# Substitutions in a nanobody against a DUF6915 domain-containing protein

The target was a DUF6915 domain-containing protein: MAHPYHHAERSVRLFGGEVDDYLAIHDWFDESKAHLADFRHRALRHHTEGIFLCEALFGKTLTNSDGKTIPVRFVGEQHVKDDLGWIPTVKDWLQHLQPQPWMGRTPFKPHQEQTADRASVAN

The starting nanobody, numbered sequentially along its chain, was: QVQLVESGGGLVQAGGSLRLSCAASGFTGDIYRSGWYRQAPGKQRELVAAIDRGGDTSYADFVEGRFTISRGNAKNTVYLQMNSLSVEDTAVYYCATAIFLSSDHVRFYWGQGTQVTVSS

In silico complex, binder last:
Amino acid sequence: MAHPYHHAERSVRLFGGEVDDYLAIHDWFDESKAHLADFRHRALRHHTEGIFLCEALFGKTLTNSDGKTIPVRFVGEQHVKDDLGWIPTVKDWLQHLQPQPWMGRTPFKPHQEQTADRASVAN
Amino acid sequence: QVQLVESGGGLVQAGGSLRLSCAASGFTGDIYRSGWYRQAPGKQRELVAAIDRGGDTSYADFVEGRFTISRGNAKNTVYLQMNSLSVEDTAVYYCATAIFLSSDHVRFYWGQGTQVTVSS
């Protein structure tokens, strides 16, 4: 809750305008909290593809209340860097996700060898 | 001139319902995303619900299934149906809309707010 507002305050310091110019973008990045309350919710949008999706949703540029043209990508990059200190890729997130039997539409079977990918191949 | 006009606020007893409306006019671009925000005295403005162009919705945790955001057929009007209201829902409710003024260029607009007061 307070994090999107604080991100928007920082956007004002970086780009000018008012909090209202940026708040909706910052809220959008954190909407995945509805699915999971801890920081893992950020895996949904806090990455390079999330920033591209932000541009697809909000456009490439915005006009702030000072009349200045701001790239939406800069606001997205600011949000992710503020939260993580860097901008990961989707792969950086997914490589820490453990494979699960249901990901491949194959009934769960005990692991018998060093091949996690056998469960995914069954589909 | 782009105008957002909220309506539907008022006084309601706890457990009751209200339907907020936000009508947007004065523009030629497309609305790609609309949202309802609220601000209680002494608190920061917070997102309540949002709806994008494709109809995908999102809700703040405190909504707990009680509110529904929707768009009218013409897509220039956004609604917030608020059920099972409690005193904690007392706030000024604002609509916010992202409007594309030209290809790939957006501006955010905000209404003046409508008061919702829930009595116990």
């Amino acid at each position: 809750m307070a994090h999107p507002y604080h991100h928007a305050e920082r956007s004002v310091r970086l780009f000018g305008g008012e909090v209202d110019d940026y708040l909706a973008i910052h809220d959008w990045f954190d909407e995945s909290k509805a699915h999971l309350a801890d920081f893992r919710h950020r895996a949904l949008r806090h990455h390079t593809e999330g920033i591209f999706l932000c541009e697809a949703l909000f456009g490439k540029t915005l006009t702030n209340s000072d009349g200045k043209t701001i790239p939406v990508r800069f606001v997205g990059e600011q949000h992710v860097k503020d939260d993580l200190g860097w901008i990961p890729t989707v792969k950086d997130w997914l490589q820490h996700l453990q494979p699960q039997p249901w990901m491949g539409r194959t009934p769960f079977k005990p692991h018998q060898e060093q091949t996690a990918d056998r469960a995914s191949v069954a589909n | 001139q782009v105008q957002l006009v909220e309506s539907g606020g008022g006084l309601v007893q706890a457990g009751g319902s209200l339907r907020l409306s936000c009508a947007a006019s004065g523009f030629t671009g497309d609305i790609y995303r609309s949202g309802w925000y609220r601000q209680a005295p002494g608190k920061q403005r917070e997102l309540v619900a949002a709806i994008d162009r494709g109809g995908d919705t999102s809700y703040a945790d405190f909504v707990e299934g009680r509110f529904t955001i929707s768009r009218g057929n013409a897509k220039n009007t956004v609604y917030l149906q608020m059920n099972s209201l409690s005193v904690e829902d007392t706030a000024v409710y604002y609509c916010a809309t992202a409007i594309f003024l030209s290809s790939d260029h957006v501006r955010f607009y905000w209404g003046q707010g409508t008061q919702v007061t829930v009595s116990s």

All structures and binding changes were predicted by computation, not measured.

## S58->N

The first candidate altered binder S58 in CDR2, which touched and hydrogen-bonded to target E31. With S58->N, predicted binding held steady, and the starting design remained the parent. Asparagine stayed against E31 without the hydrogen bond, suggesting that this bond contributed little.

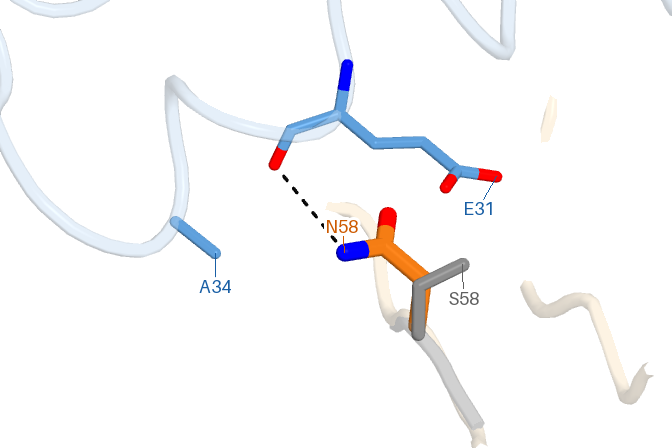
S58->N beside target E31 and A34, with the old side chain in gray, the new one in orange and target residues in blue. Here and below, any dashes link polar atoms that lie close in one sampled model; the discussion ignores those that don't recur across predictions.

## H105->N

Binder H105 in CDR3 lay along target strand residues T61, L62 and T63, hydrogen-bonding to both threonines. The H105->N candidate was computed to be strongly beneficial and became the parent. Asparagine kept the bonds without the packing, while binder Y32 reached target F58 and binder F100 left target G59. A smaller polar group may have met the threonines with less crowding.

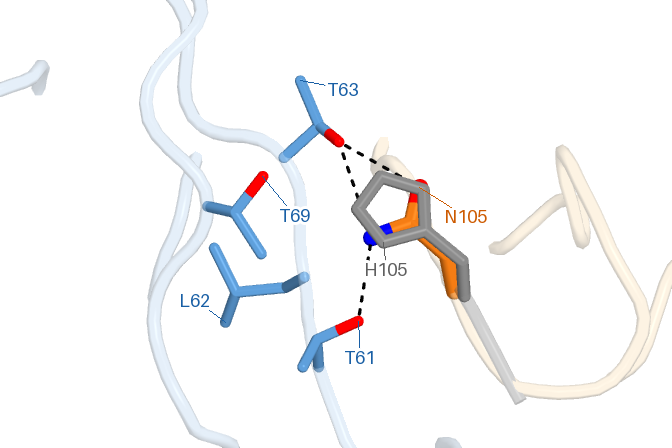
H105->N with target T61, L62, T63 and T69.

## F108->T

Binder F108 in CDR3 rested on the target's helical residues A24, I25 and F58. Between F108->T and the parent, the predicted advantage lay heavily with the parent, which was kept. The candidate could not be placed reliably on the target, so its contacts were unknown. Threonine was probably too small and polar for this hydrophobic patch.

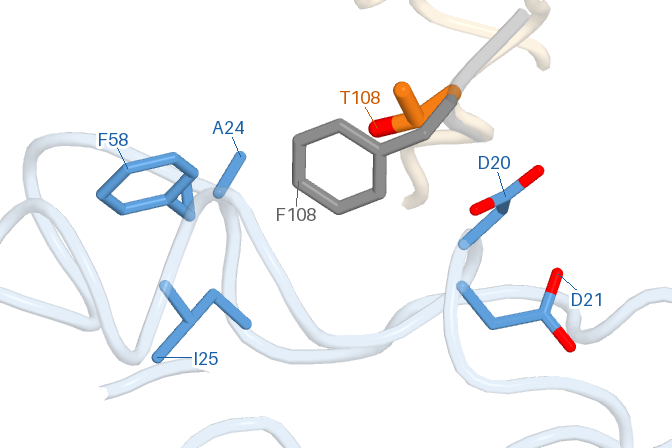
F108->T with target D20, D21, A24, I25 and F58.

## D104->W

Binder D104 in CDR3 leaned on target K60 and paired its backbone with those of K60 and T61. D104->W was expected to lower affinity sharply and was dropped. No dependable model of the complex emerged, although a bulky indole might have disturbed the loop's approach to the target strand.

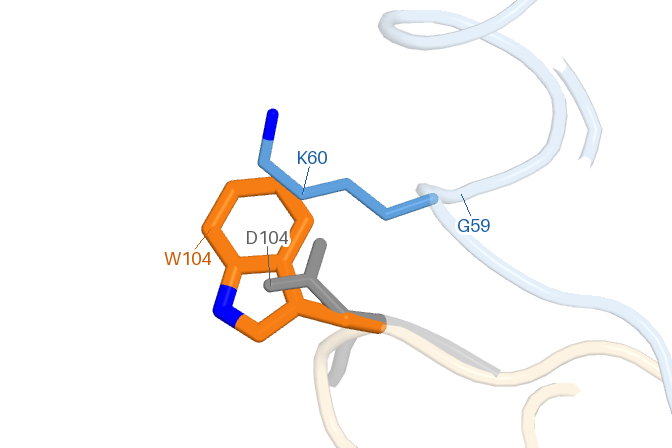
D104->W near target G59 and K60.

## R33->N

Binder R33 in CDR1 formed a salt bridge with target E31 and touched target F58. Taken on its own, R33->N appeared to disfavor predicted binding strongly, and the parent stood. The bound arrangement was uncertain, but a short, neutral asparagine presumably lacked both the charge for E31 and the reach for F58.

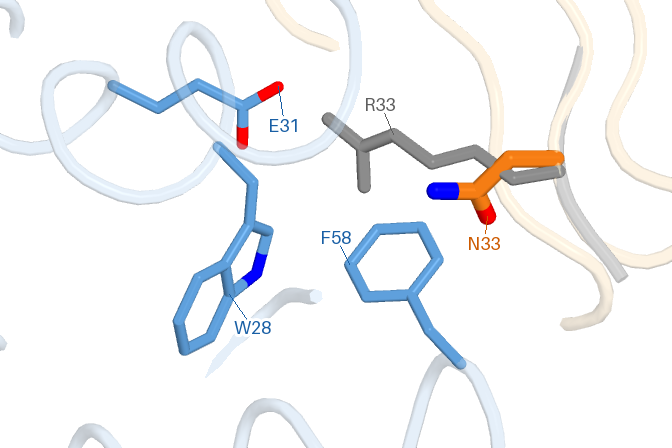
R33->N with target W28, E31 and F58.

## V106->Y

Binder V106 in CDR3 nestled against target F58 and L62, its backbone hydrogen-bonded to those of T61 and T63. With V106->Y, predicted binding worsened greatly, and valine was retained. The model gave no trustworthy contacts. Tyrosine may have overfilled a space suited to a compact aliphatic group, straining the backbone pairing.

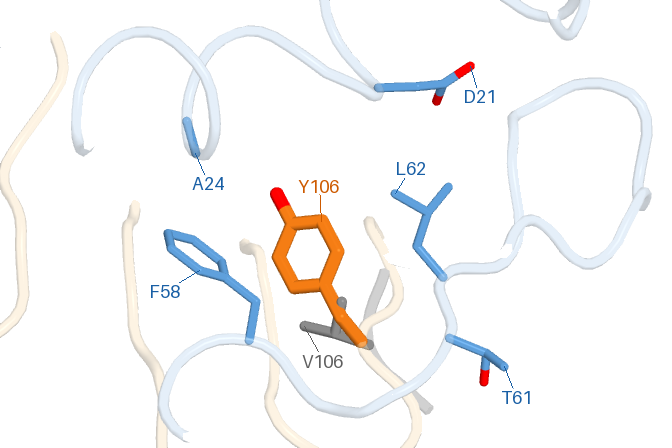
V106->Y among target D21, A24, F58, T61 and L62.

## F100->N

Binder F100 in CDR3 lay against target F58. The F100->N candidate was computed to be beneficial and became the parent, carrying H105->N with it. N100 made no persistent target contact, but binder Y32 shifted from target L57 to G59, and binder L47 and D52 met target E31 and L57, respectively. Binder D104 lost a hydrogen bond to target T61 but kept its backbone pairing. Removing the ring perhaps let neighboring residues settle more favorably.

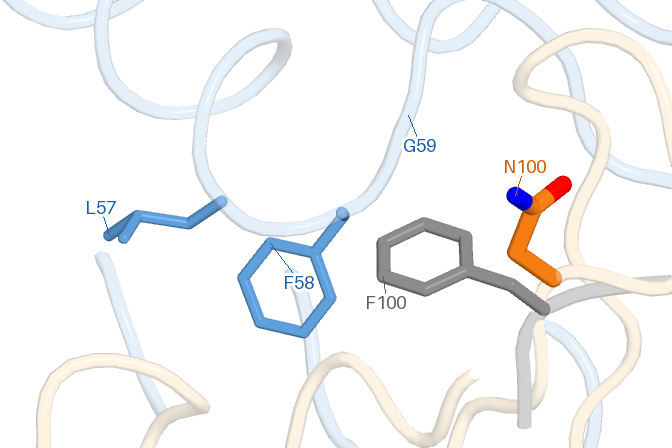
F100->N near target L57, F58 and G59.

## R33->K

Lysine replaced binder R33, which still paired with target E31 and touched F58. In predicted binding, the parent held a large advantage over R33->K and was kept. Lysine preserved both interactions, yet binder Y32, L47 and D52 lost their respective contacts with target G59, E31 and L57. Positive charge alone thus seemed insufficient, and arginine's longer reach and flat guanidinium group may have helped position the surrounding interface.

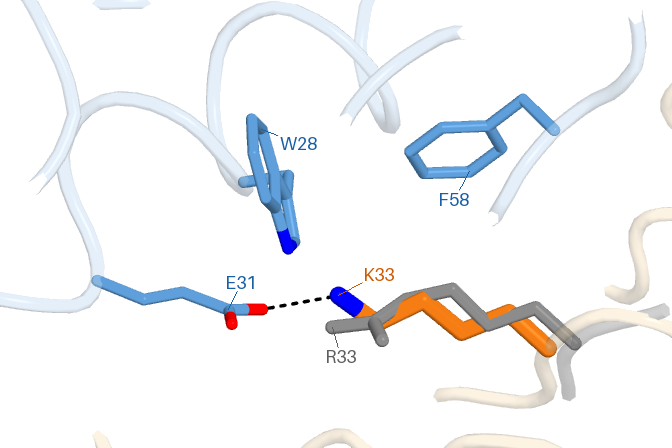
R33->K with target W28, E31 and F58.

## V106->I

Isoleucine replaced binder V106, which sat against target F58 and L62. V106->I was expected to leave affinity essentially intact and was not carried forward. The packing and the backbone bonds to target T61 and T63 persisted, although binder D52 parted from target L57. The site apparently tolerated a slightly larger branched aliphatic group without profiting from it.

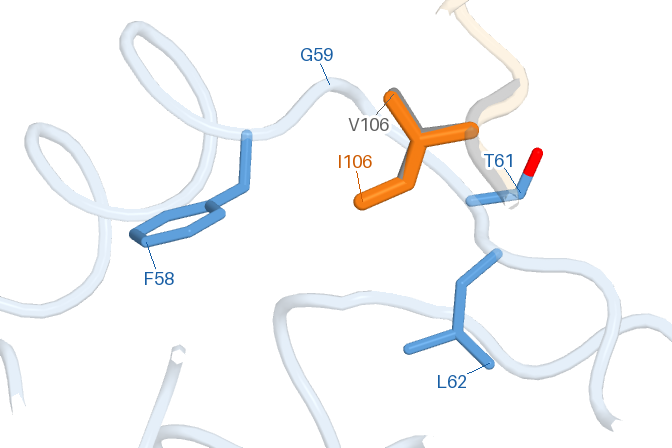
V106->I among target F58, G59, T61 and L62.

## D52->V

Binder D52 in CDR2 touched target L57. In isolation, D52->V appeared to disfavor modelled binding, so aspartate stayed. Valine formed no lasting target contact, despite being the more hydrophobic partner for a leucine. Aspartate may have supported the local shape of the binder, but the contacts did not establish this.

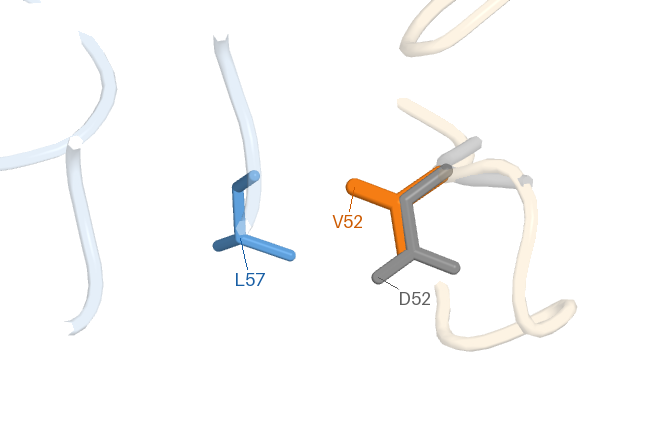
D52->V near target L57.

## F108->T in the F100->N/H105->N parent

F108->T was repeated in the newer parent, where binder F108 still covered target A24, I25 and F58. Predicted binding worsened markedly, and the candidate was set aside. Threonine only grazed target D20, and binder V106 lost target L62, while binder Y32 regained target L57. Uncovering the hydrophobic patch probably loosened the adjacent packing as well.

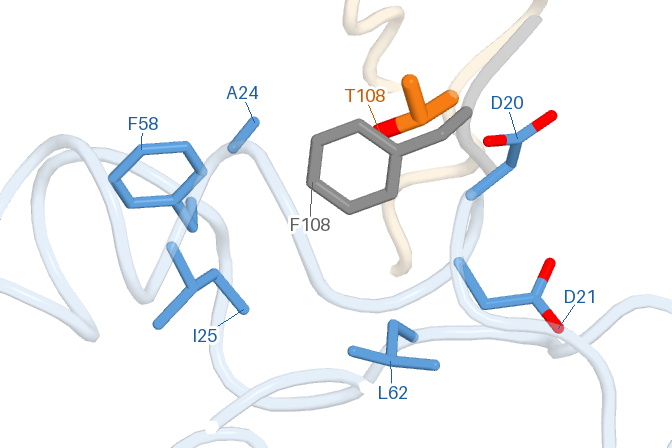
F108->T with target D20, D21, A24, I25, F58 and L62.

## S58->Y

Binder S58 hydrogen-bonded to target E31 in the parent. The S58->Y substitution was computed to be inconsequential, and serine was kept. Tyrosine traded the bond for packing against target E31 and A34. Together with the asparagine result, this suggested a permissive position.

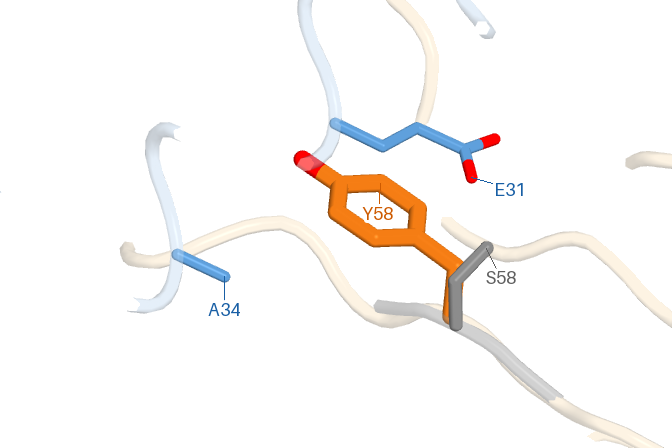
S58->Y beside target E31 and A34.

## D104->K

Binder D104 now touched target G59 and K60, in addition to its backbone pairing with K60 and T61. Against D104->K, the parent had the advantage in predicted binding and was retained. Lysine kept the pairing and the K60 contact, but both it and binder Y32 lost target G59. A positive charge beside K60 was plausibly unfavorable, and, as with tryptophan, a longer side chain may have fitted poorly.

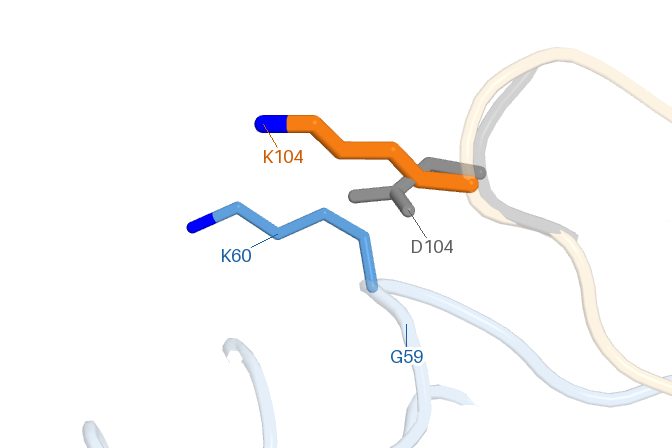
D104->K near target G59 and K60.

## Y32->P

Binder Y32 in CDR1 rested on target F58 and G59. Y32->P was expected to raise affinity, and this candidate became the parent. Proline touched target L57 instead. Binder A98 met target F58, binder N100 hydrogen-bonded to the F58 backbone, and binder D104 recovered its lost bond to target T61. Binder L47, D52 and D104 gave up contacts with target E31, L57 and G59, respectively. The compact, rigid proline may have made room for CDR3 to close around F58.

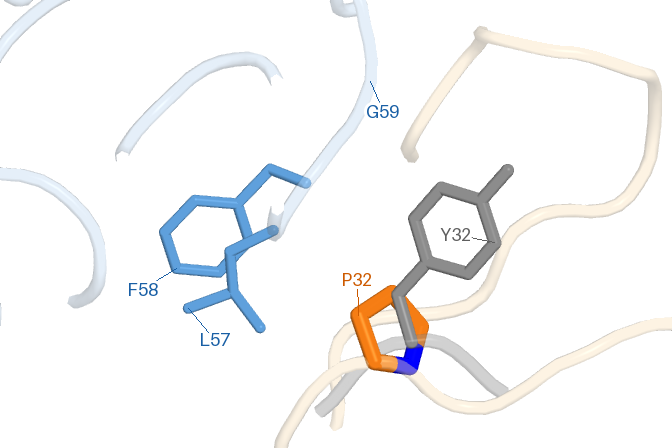
Y32->P near target L57, F58 and G59.

## F108->I

Binder F108 spanned target A24, I25, F58 and L62 in this parent. By itself, F108->I appeared neutral for predicted binding, and the parent was unchanged. Isoleucine touched only A24, so the contacts did not readily explain the tie. Given the threonine results, hydrophobic character probably mattered more here than an aromatic ring.

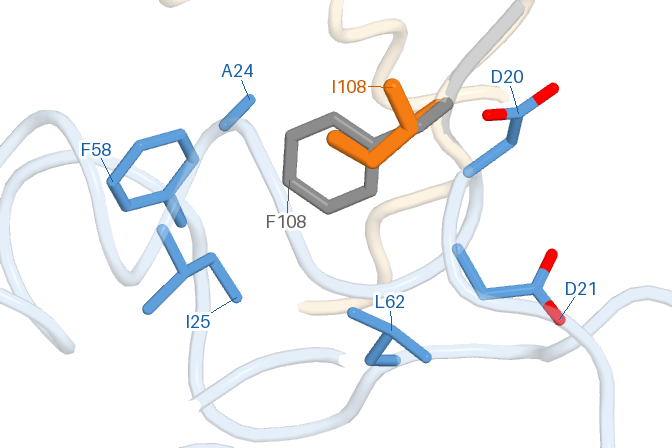
F108->I with target D20, D21, A24, I25, F58 and L62.

## Y32->P/F100->N/H105->N

The best design carried Y32->P/F100->N/H105->N and was predicted to bind far better than the starting nanobody, with a confidently modelled interface.

Its sequence was: QVQLVESGGGLVQAGGSLRLSCAASGFTGDIPRSGWYRQAPGKQRELVAAIDRGGDTSYADFVEGRFTISRGNAKNTVYLQMNSLSVEDTAVYYCATAINLSSDNVRFYWGQGTQVTVSS

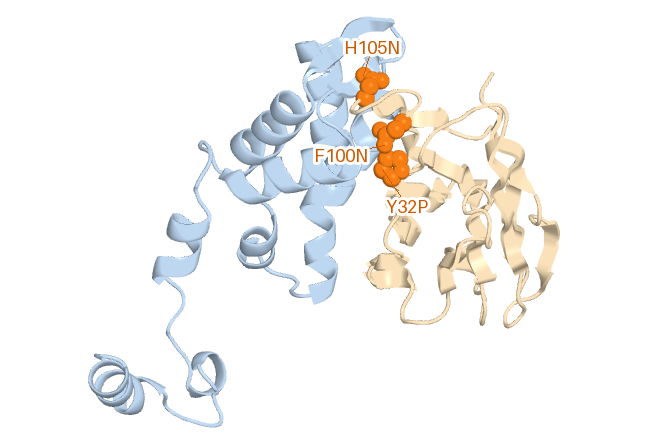
The whole final complex, with the target in pale blue, the binder in pale orange and the side chains that differ from the start as orange spheres.

The predictions favored a binder that paired its CDR3 backbone with target K60, T61 and T63 and enclosed target F58. Along that pairing, the preferred binder residues were a short, acidic aspartate at 104, a compact hydrogen-bonding asparagine at 105 and valine or isoleucine at 106. Binder position 108 needed a hydrophobic side chain, phenylalanine or isoleucine, over the patch around target A24, and position 33 needed arginine opposite target E31. Near F58, binder P32 and N100 were preferred to aromatic residues, whereas position 58 tolerated both alternatives tried. Binder framework residues Y37, Q44, R45, L47 and W110 together contacted target Y5, D20, L23 and D27, but were never varied.

The predictions argued against tryptophan or lysine at binder position 104, tyrosine at 106, threonine at 108 and valine at 52, and against shortening R33, even to a lysine that kept its charge.